The target is a bacterial transcriptional regulator of the IclR family.

Target sequence: MYTKDKTGIVMVGRAMEILDYLAGKDKPVGISEMAKDLSLPKATVFRLLNSLEEWNAVECSENEGYQLGCFLIKLGRSASKDLHLIDICKPYMDRIMKEVDENVNLAIEYENAMLSIYSTYSNSSVLSIKTIPISPMYCSAIGKAALAYYDDEKLAAYFKRQDLRKRTAKTIITREAFEKERERIRESGLAYDDEEYEEGLFCMATPLFNAEGAVVACISVSGGYGRMMAKKEKVAEVLRQAKEFIEIYTESMDRFEL

Starting nanobody, numbered sequentially along the chain: EVQLVESGGGLVQAGGSLRLSCAASGFTFSENVMYWYRQAPGKQRVVVASILPNGDTYYSNSVKGRFTISRDNAKNTVYLQMNSLKPEDTAVYYCARKREGSPPADKHWGQGTQVTVSS

Computed backbone of the complex, before any changes:
Amino acid sequence: MYTKDKTGIVMVGRAMEILDYLAGKDKPVGISEMAKDLSLPKATVFRLLNSLEEWNAVECSENEGYQLGCFLIKLGRSASKDLHLIDICKPYMDRIMKEVDENVNLAIEYENAMLSIYSTYSNSSVLSIKTIPISPMYCSAIGKAALAYYDDEKLAAYFKRQDLRKRTAKTIITREAFEKERERIRESGLAYDDEEYEEGLFCMATPLFNAEGAVVACISVSGGYGRMMAKKEKVAEVLRQAKEFIEIYTESMDRFEL
Amino acid sequence: EVQLVESGGGLVQAGGSLRLSCAASGFTFSENVMYWYRQAPGKQRVVVASILPNGDTYYSNSVKGRFTISRDNAKNTVYLQMNSLKPEDTAVYYCARKREGSPPADKHWGQGTQVTVSS
């Protein structure tokens, strides 16, 4: 979970929390629910939403509440205009999705978490698995794929975080316990989330390297446990193949400071 | 011990053809990604073509349509057929291999073979 700096302007921070909260919702949200979920007074939420709405950063549907507005699309397009990773990865991600019919996600490391920058979704109507915009590294396949390649000092510092929690009985939360997982990931080229984030989910991921051996992004395939286990070997095969072709293009990329 | 030995380089007139070979030993050839790279004088070594264990191929834009990579798993050999050669194709050509899924640092390189294309 991202923790903001307490020395910043409080109302700017709360505005960001509202935007981040709405980004995690699949439908508009009313003021009362938002205030409850964020533990903020309704009057504070109302004032923040009015200011955000003035910028078109949020918009209100009379019968449904608030959702993110088009100003954020403009900001996102400007922020990502020179990010060629999506253009490189998209054809291979589309191919993976067509071959295995599960959700495929591309993420980069951001402030010791994984920021989803592009996803392609299963055509199947049986399962609806929400894309998590920012995921913790210790308990997600996509995050463990990157975490396995932290140097020893950085890895030790990561596991000193006080927000690491056992989300399931299988979640790895200590540096010592992660070492065996790190070795397995490095040897196989694959990281698994075997119900570590949530019971009933299985995810598989692989890191993407530049020529210097730095991880520039990760790609994952995620789905319901039963479906994924039935396809485990095929998913591994298509992930490894996509990685090899993508890495030809990322070979010339500079290391990202994310 | 991994060994990669390139052969088939030489001097050729523009518009001509050459076929490079790379004989491999010391690893399970059929499970490895095979590459051809080239390094022109004063330039960085860059990928020309690659071929995955399943036979899928990649070509750089500068050679696409003119060069063909192939592999013969029975002979532990990868080939580069180079057609319609241009003076800008002049370089030392290197064979490389990597286990599928492993980091780029795990690549092993051959010693290279010179290709010179005269105008």

Every structure and binding outcome here is a prediction from a computed model of the interface, not a measurement.

## Trial 1: K98Y

What happens when K98Y puts a tyrosine in the nanobody's CDR3 loop?

Prediction: Binding is far weaker than for the starting design. K98 forms a salt bridge with E244 on a target helix, and a neutral ring cannot replace that charge pairing. This is a likely cause, though the variant has no reliable modelled pose to confirm it.

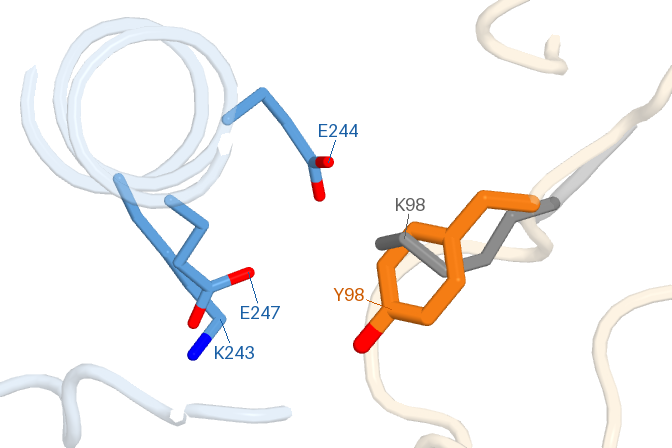
K98Y laid onto the earlier pose, with the old side chain in gray, the new one in orange, and target K243, E244 and E247 in blue. Dashes in these pictures mark polar contacts in a single prediction; the description keeps to bonds found in a majority of the models.

## Trial 2: S50P/P104Q

How does S50P/P104Q fare, adding a proline to CDR2 and removing one from CDR3?

Prediction: The pair is expected to hurt badly. In the starting design, S50 only grazes target F245 and I248, while P104 rests against target F209. The variant cannot be placed with confidence. Proline at 50 might disturb the backbone, and polar glutamine at 104 might suit an aromatic neighbor poorly, but the two effects cannot be separated.

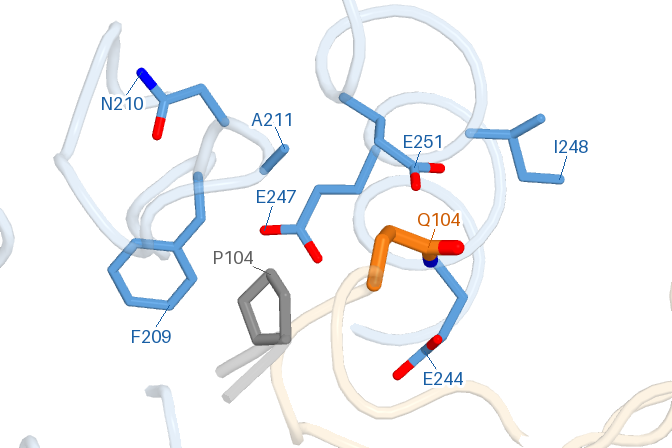
P104Q, with target residues including F209, E247 and I248.

## Trial 3: Y58F

Does removing a hydroxyl from CDR2 with Y58F matter?

Prediction: The mutation is expected to enhance affinity, and this becomes the best design so far. Like the tyrosine, F58 lies against target F245, I248 and Y249. Elsewhere, binder Y35 and V47 gain contact with target I248, and V47 also reaches target S252. A less polar ring may settle more easily on this largely hydrophobic face of the helix.

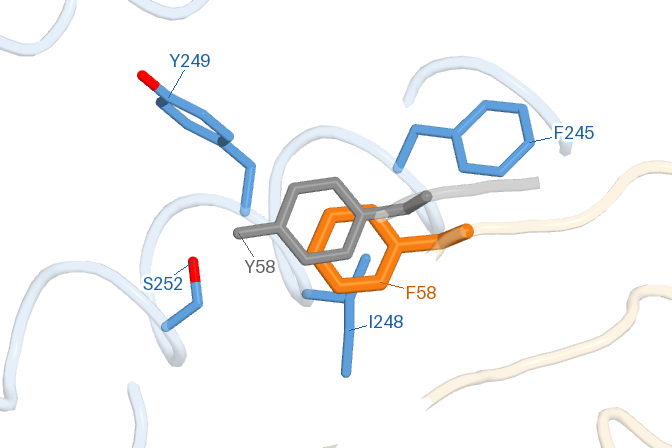
Y58F beside target F245, I248, Y249 and S252.

## Trial 4: V33K

With F58 carried forward, what does V33K do in CDR1?

Prediction: Binding is much weaker. V33 sits against target E244, so a positive charge looks like a natural partner, yet the variant yields no trustworthy pose. Binder K98 already pairs with that glutamate, and a second long, positive side chain may crowd a spot where compact valine fits.

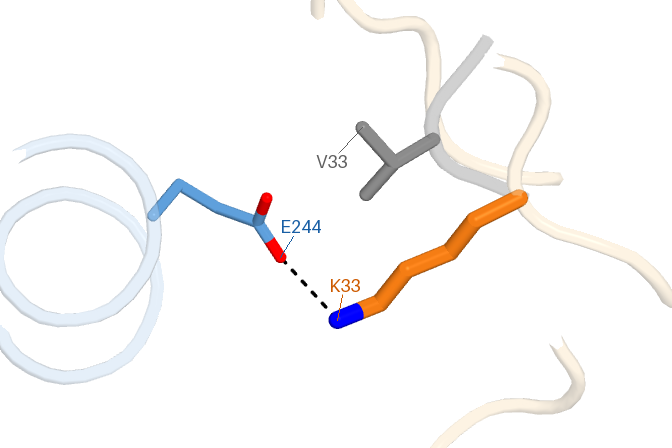
V33K beside target E244.

## Trial 5: G101Y/S102K

What if G101Y/S102K enlarges two small CDR3 residues?

Prediction: These mutations are expected to reduce affinity sharply. The backbone of G101 hydrogen bonds to target E244, while S102 only brushes target F209, K243 and E244. Larger side chains could keep the loop from lying so close to the helix. The new pose is too uncertain to show this, and either mutation could be responsible.

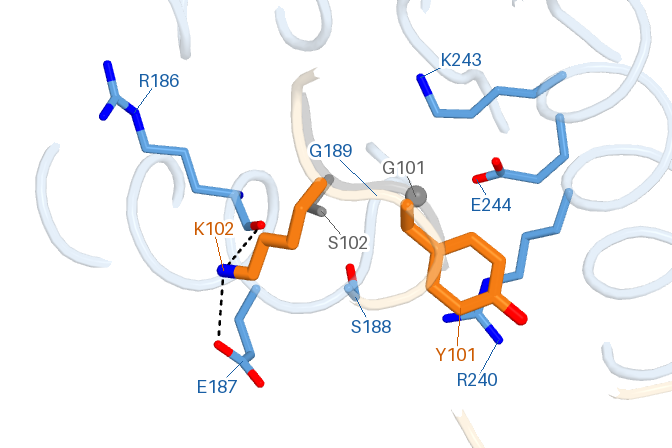
G101Y/S102K, with target residues including E187, R240, K243 and E244.

## Trial 6: N54Y/G101N

How does the complex respond to N54Y/G101N, which changes both CDR2 and CDR3?

Prediction: The pair is predicted to destabilize the complex greatly. N54 hardly reaches target E237 and Q241, whereas Y54 hydrogen bonds to target R240. N101 keeps the backbone bond to target E244 and adds packing against G189, R240 and K243.

Those gains come with shifts elsewhere. Binder D56 gains a hydrogen bond to target Q241, but leaves F245 and sits near the like charge of E237. Binder Y35 gains a bond to target E244, while binder E100 and V47 lose some packing. The repulsion and lost packing may outweigh the new contacts.

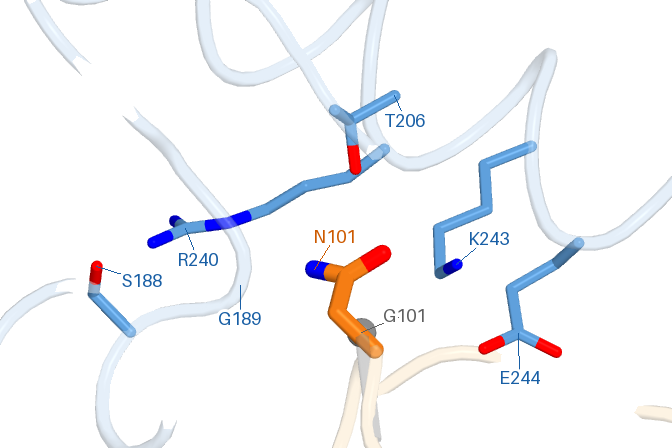
G101N, with target residues including G189, R240, K243 and E244.

## Trial 7: P103H

What comes of trading a CDR3 proline for histidine with P103H?

Prediction: Binding is stronger, and H103 joins F58 in the best design so far. Histidine keeps the proline's contacts with target Y149 and F209, and also reaches G213 in a target loop, hydrogen bonding to its backbone. A flat ring with polar nitrogens seems well suited to a site offering both aromatic side chains and an accessible backbone.

Meanwhile, binder Y35 swaps its contact with target I248 for a hydrogen bond to E244, and binder V47 loses touch with target S252.

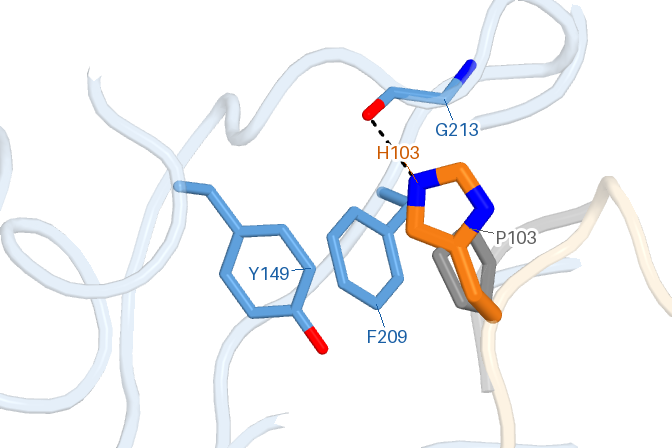
P103H beside target Y149, F209 and G213.

## Trial 8: E100D

Does E100D, which shortens a CDR3 side chain but keeps its charge, make a difference?

Prediction: It is expected to hurt a great deal. E100 lies along target R240 and E244. D100 still touches the arginine, but its negative charge now sits close to that of target E244. Glutamate's extra carbon probably lets it pack here while holding the two acidic groups apart.

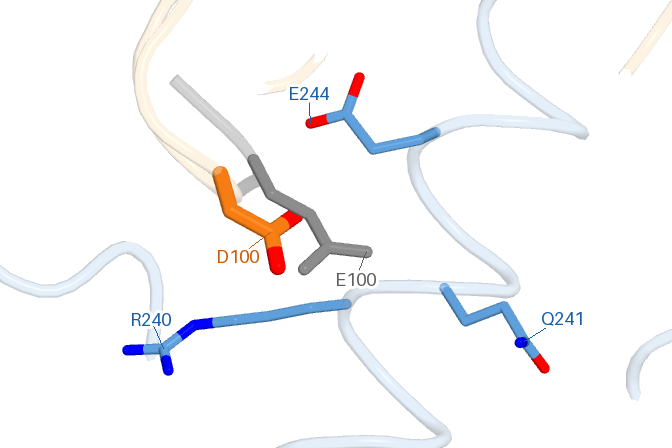
E100D beside target R240, Q241 and E244.

## Trial 9: R99I/P104W

What happens when R99I/P104W makes CDR3 more hydrophobic?

Prediction: Binding is far weaker, and the nanobody adopts a different pose. R99 hydrogen bonds to the backbone of target E187, whereas I99 finds no lasting partner. P104 contacts target F209 and G213, but W104 lands on S188, G189 and K243. The lost bond, the bulky tryptophan or both may drive the rearrangement.

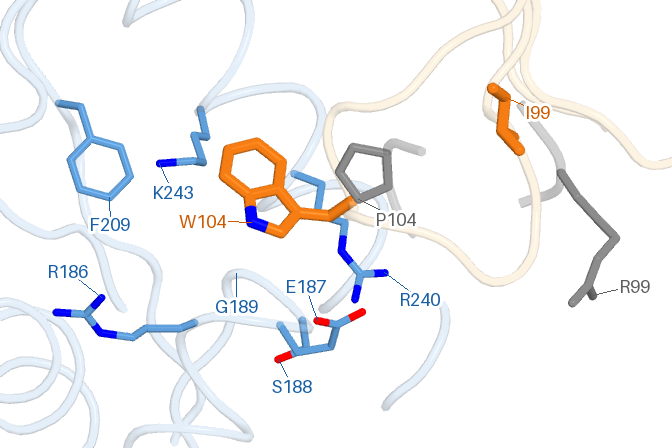
R99I/P104W with the old binder laid onto the new pose, near target E187, S188, G189, F209 and K243.

## Trial 10: F58Y/K98R

How does F58Y/K98R fare, restoring the CDR2 tyrosine and exchanging one positive CDR3 residue for another?

Prediction: The combination is expected to reduce affinity severely. No dependable pose shows what becomes of the ring's packing on target F245, I248 and Y249, or of the salt bridge to target E244. Trial 3 suggests that tyrosine accounts for some of the loss. Arginine's broader head may also fit less well than lysine's, but it is not tested alone.

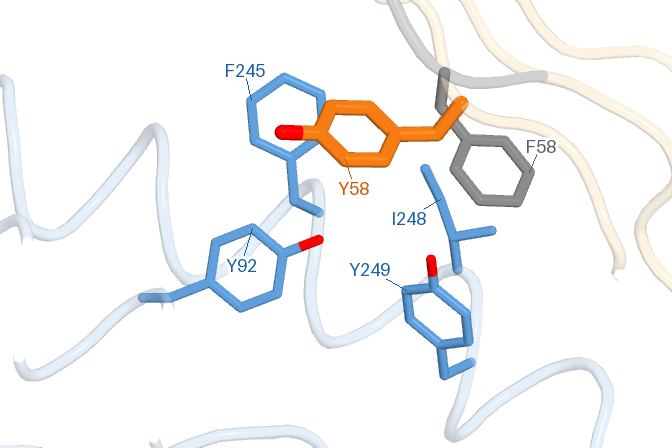
F58Y beside target Y92, F245, I248 and Y249.

## Trial 11: R99K/G101D

What is the effect of R99K/G101D in CDR3?

Prediction: It is predicted to destabilize the complex markedly. Both original residues make hydrogen bonds, R99 to the backbone of target E187 and G101 through its own backbone to target E244. Lysine may fall short of the first, and aspartate would bring negative charge toward the second. With no convincing pose for the variant, both explanations remain inferences.

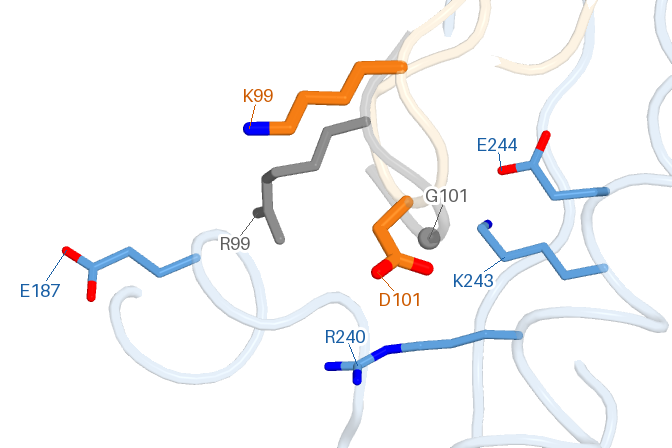
R99K/G101D beside target E187, R240, K243 and E244.

## Trial 12: K98N

What if K98N places a small, neutral, polar residue in CDR3?

Prediction: Binding is much weaker. The salt bridge to target E244 disappears, and N98 makes no consistent contact in its place. Since both a large and a small neutral replacement fare poorly, the position probably needs lysine's combination of reach and charge.

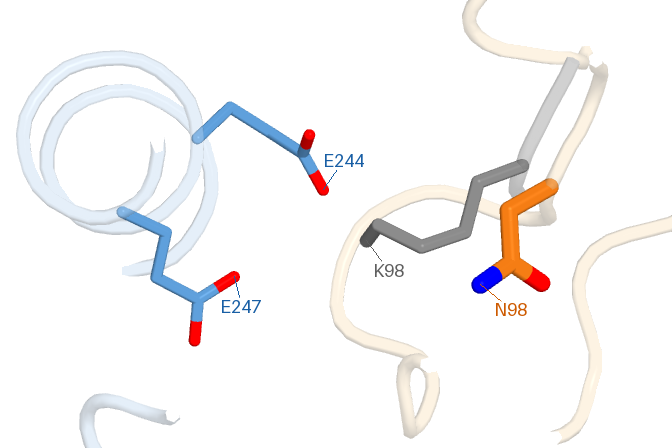
K98N beside target E244 and E247.

## Trial 13: S50V/F58W

How does the target take to two larger CDR2 side chains in S50V/F58W?

Prediction: The pair is predicted to stabilize the complex, and both mutations join H103 in the best design so far. Where S50 only skims the helix, V50 packs against target I248. W58 keeps the contacts with target F245, I248 and Y249 and adds a hydrogen bond to Y249, although binder Y35 loses its bond to target E244.

Fuller coverage of the hydrophobic patch plausibly explains the gain, with tryptophan supplying both a broad ring and a hydrogen bond donor. Neither mutation can be credited alone.

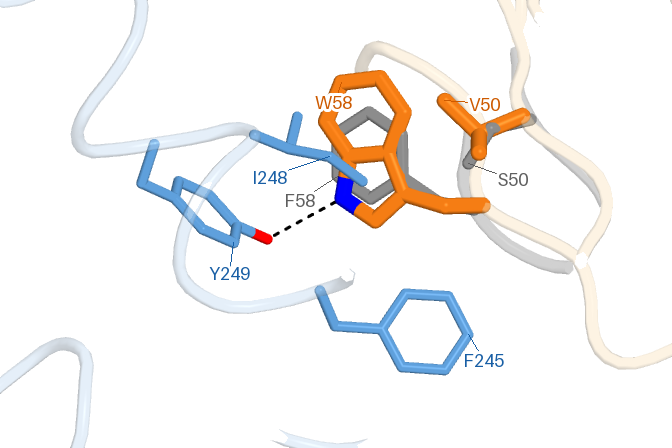
S50V/F58W beside target F245, I248 and Y249.

## Trial 14: D56E

Does lengthening an acidic CDR2 residue with D56E matter?

Prediction: Binding is about the same, so D56 stays. Both side chains form a salt bridge with target R95 and lie against target F245. The flexible arginine may simply adjust to either length, in contrast to the sensitivity at binder position 100.

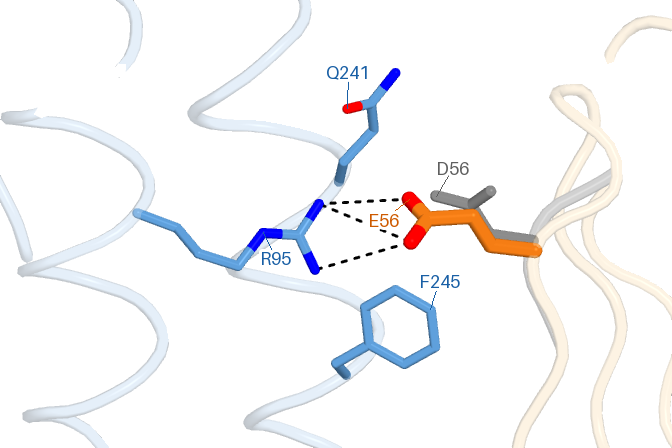
D56E beside target R95, Q241 and F245.

## Trial 15: P104M

What does P104M do by putting a flexible side chain in place of a rigid CDR3 ring?

Prediction: The mutation is expected to hurt, and P104 stays. Proline touches target F209 and G213, while methionine keeps G213 but trades F209 for E247. A charged glutamate is probably a poorer partner for a nonpolar side chain, and the loop may also miss proline's stiffness.

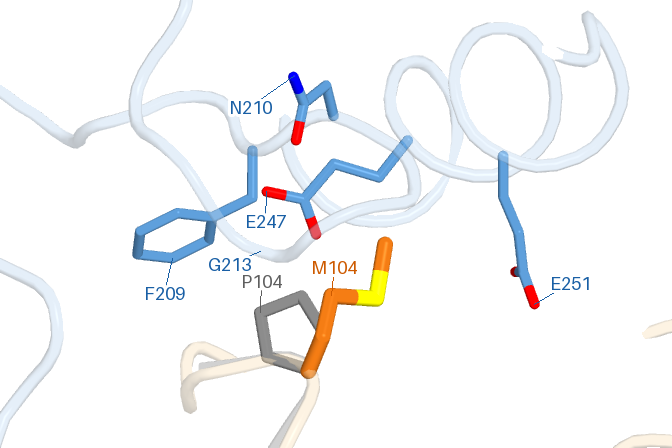
P104M, with target residues including F209, G213 and E247.

## What this target wants

The best design overall carries S50V/Y58W/P103H relative to the start. Its predicted binding is far stronger, and its interface is modelled with confidence.

Final sequence: EVQLVESGGGLVQAGGSLRLSCAASGFTFSENVMYWYRQAPGKQRVVVAVILPNGDTWYSNSVKGRFTISRDNAKNTVYLQMNSLKPEDTAVYYCARKREGSHPADKHWGQGTQVTVSS

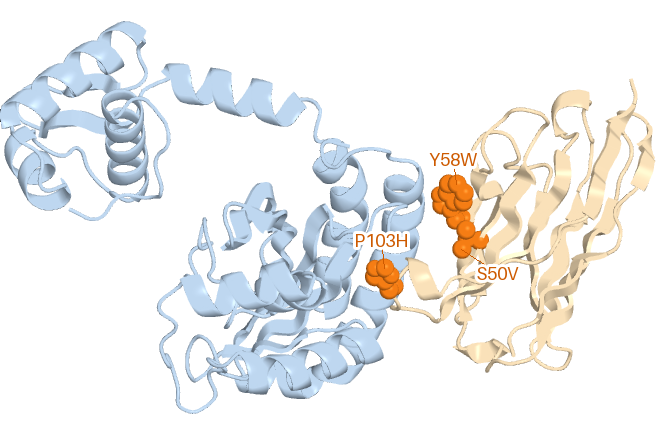
The final complex, with the target in pale blue, the binder in pale orange and the side chains of S50V/Y58W/P103H as orange spheres.

The predictions favor hydrophobic cover for target F245, I248 and Y249. At binder position 58, phenylalanine is preferred to tyrosine, and tryptophan together with V50 does better still. Binder L52 and Y37 also contact this helix, though neither is varied. Nearby, either acidic residue at binder position 56 can pair with target R95.

Around target E244, they favor a precise arrangement of binder residues: lysine at 98 for the salt bridge, compact valine at 33, and glutamate rather than aspartate at 100. R99 and G101 supply hydrogen bonds and look worth keeping, although they are changed only in pairs. At target Y149, F209 and G213, the preference is for histidine at binder position 103, which both packs and hydrogen bonds, followed by proline at 104.

The predictions argue against neutralizing K98, adding a lysine at 33, bringing negative charge close to target E244, or giving up P104's contact with target F209. They also caution against judging a mutation by its new contacts alone, since gains at one position can come with losses across the rest of the interface.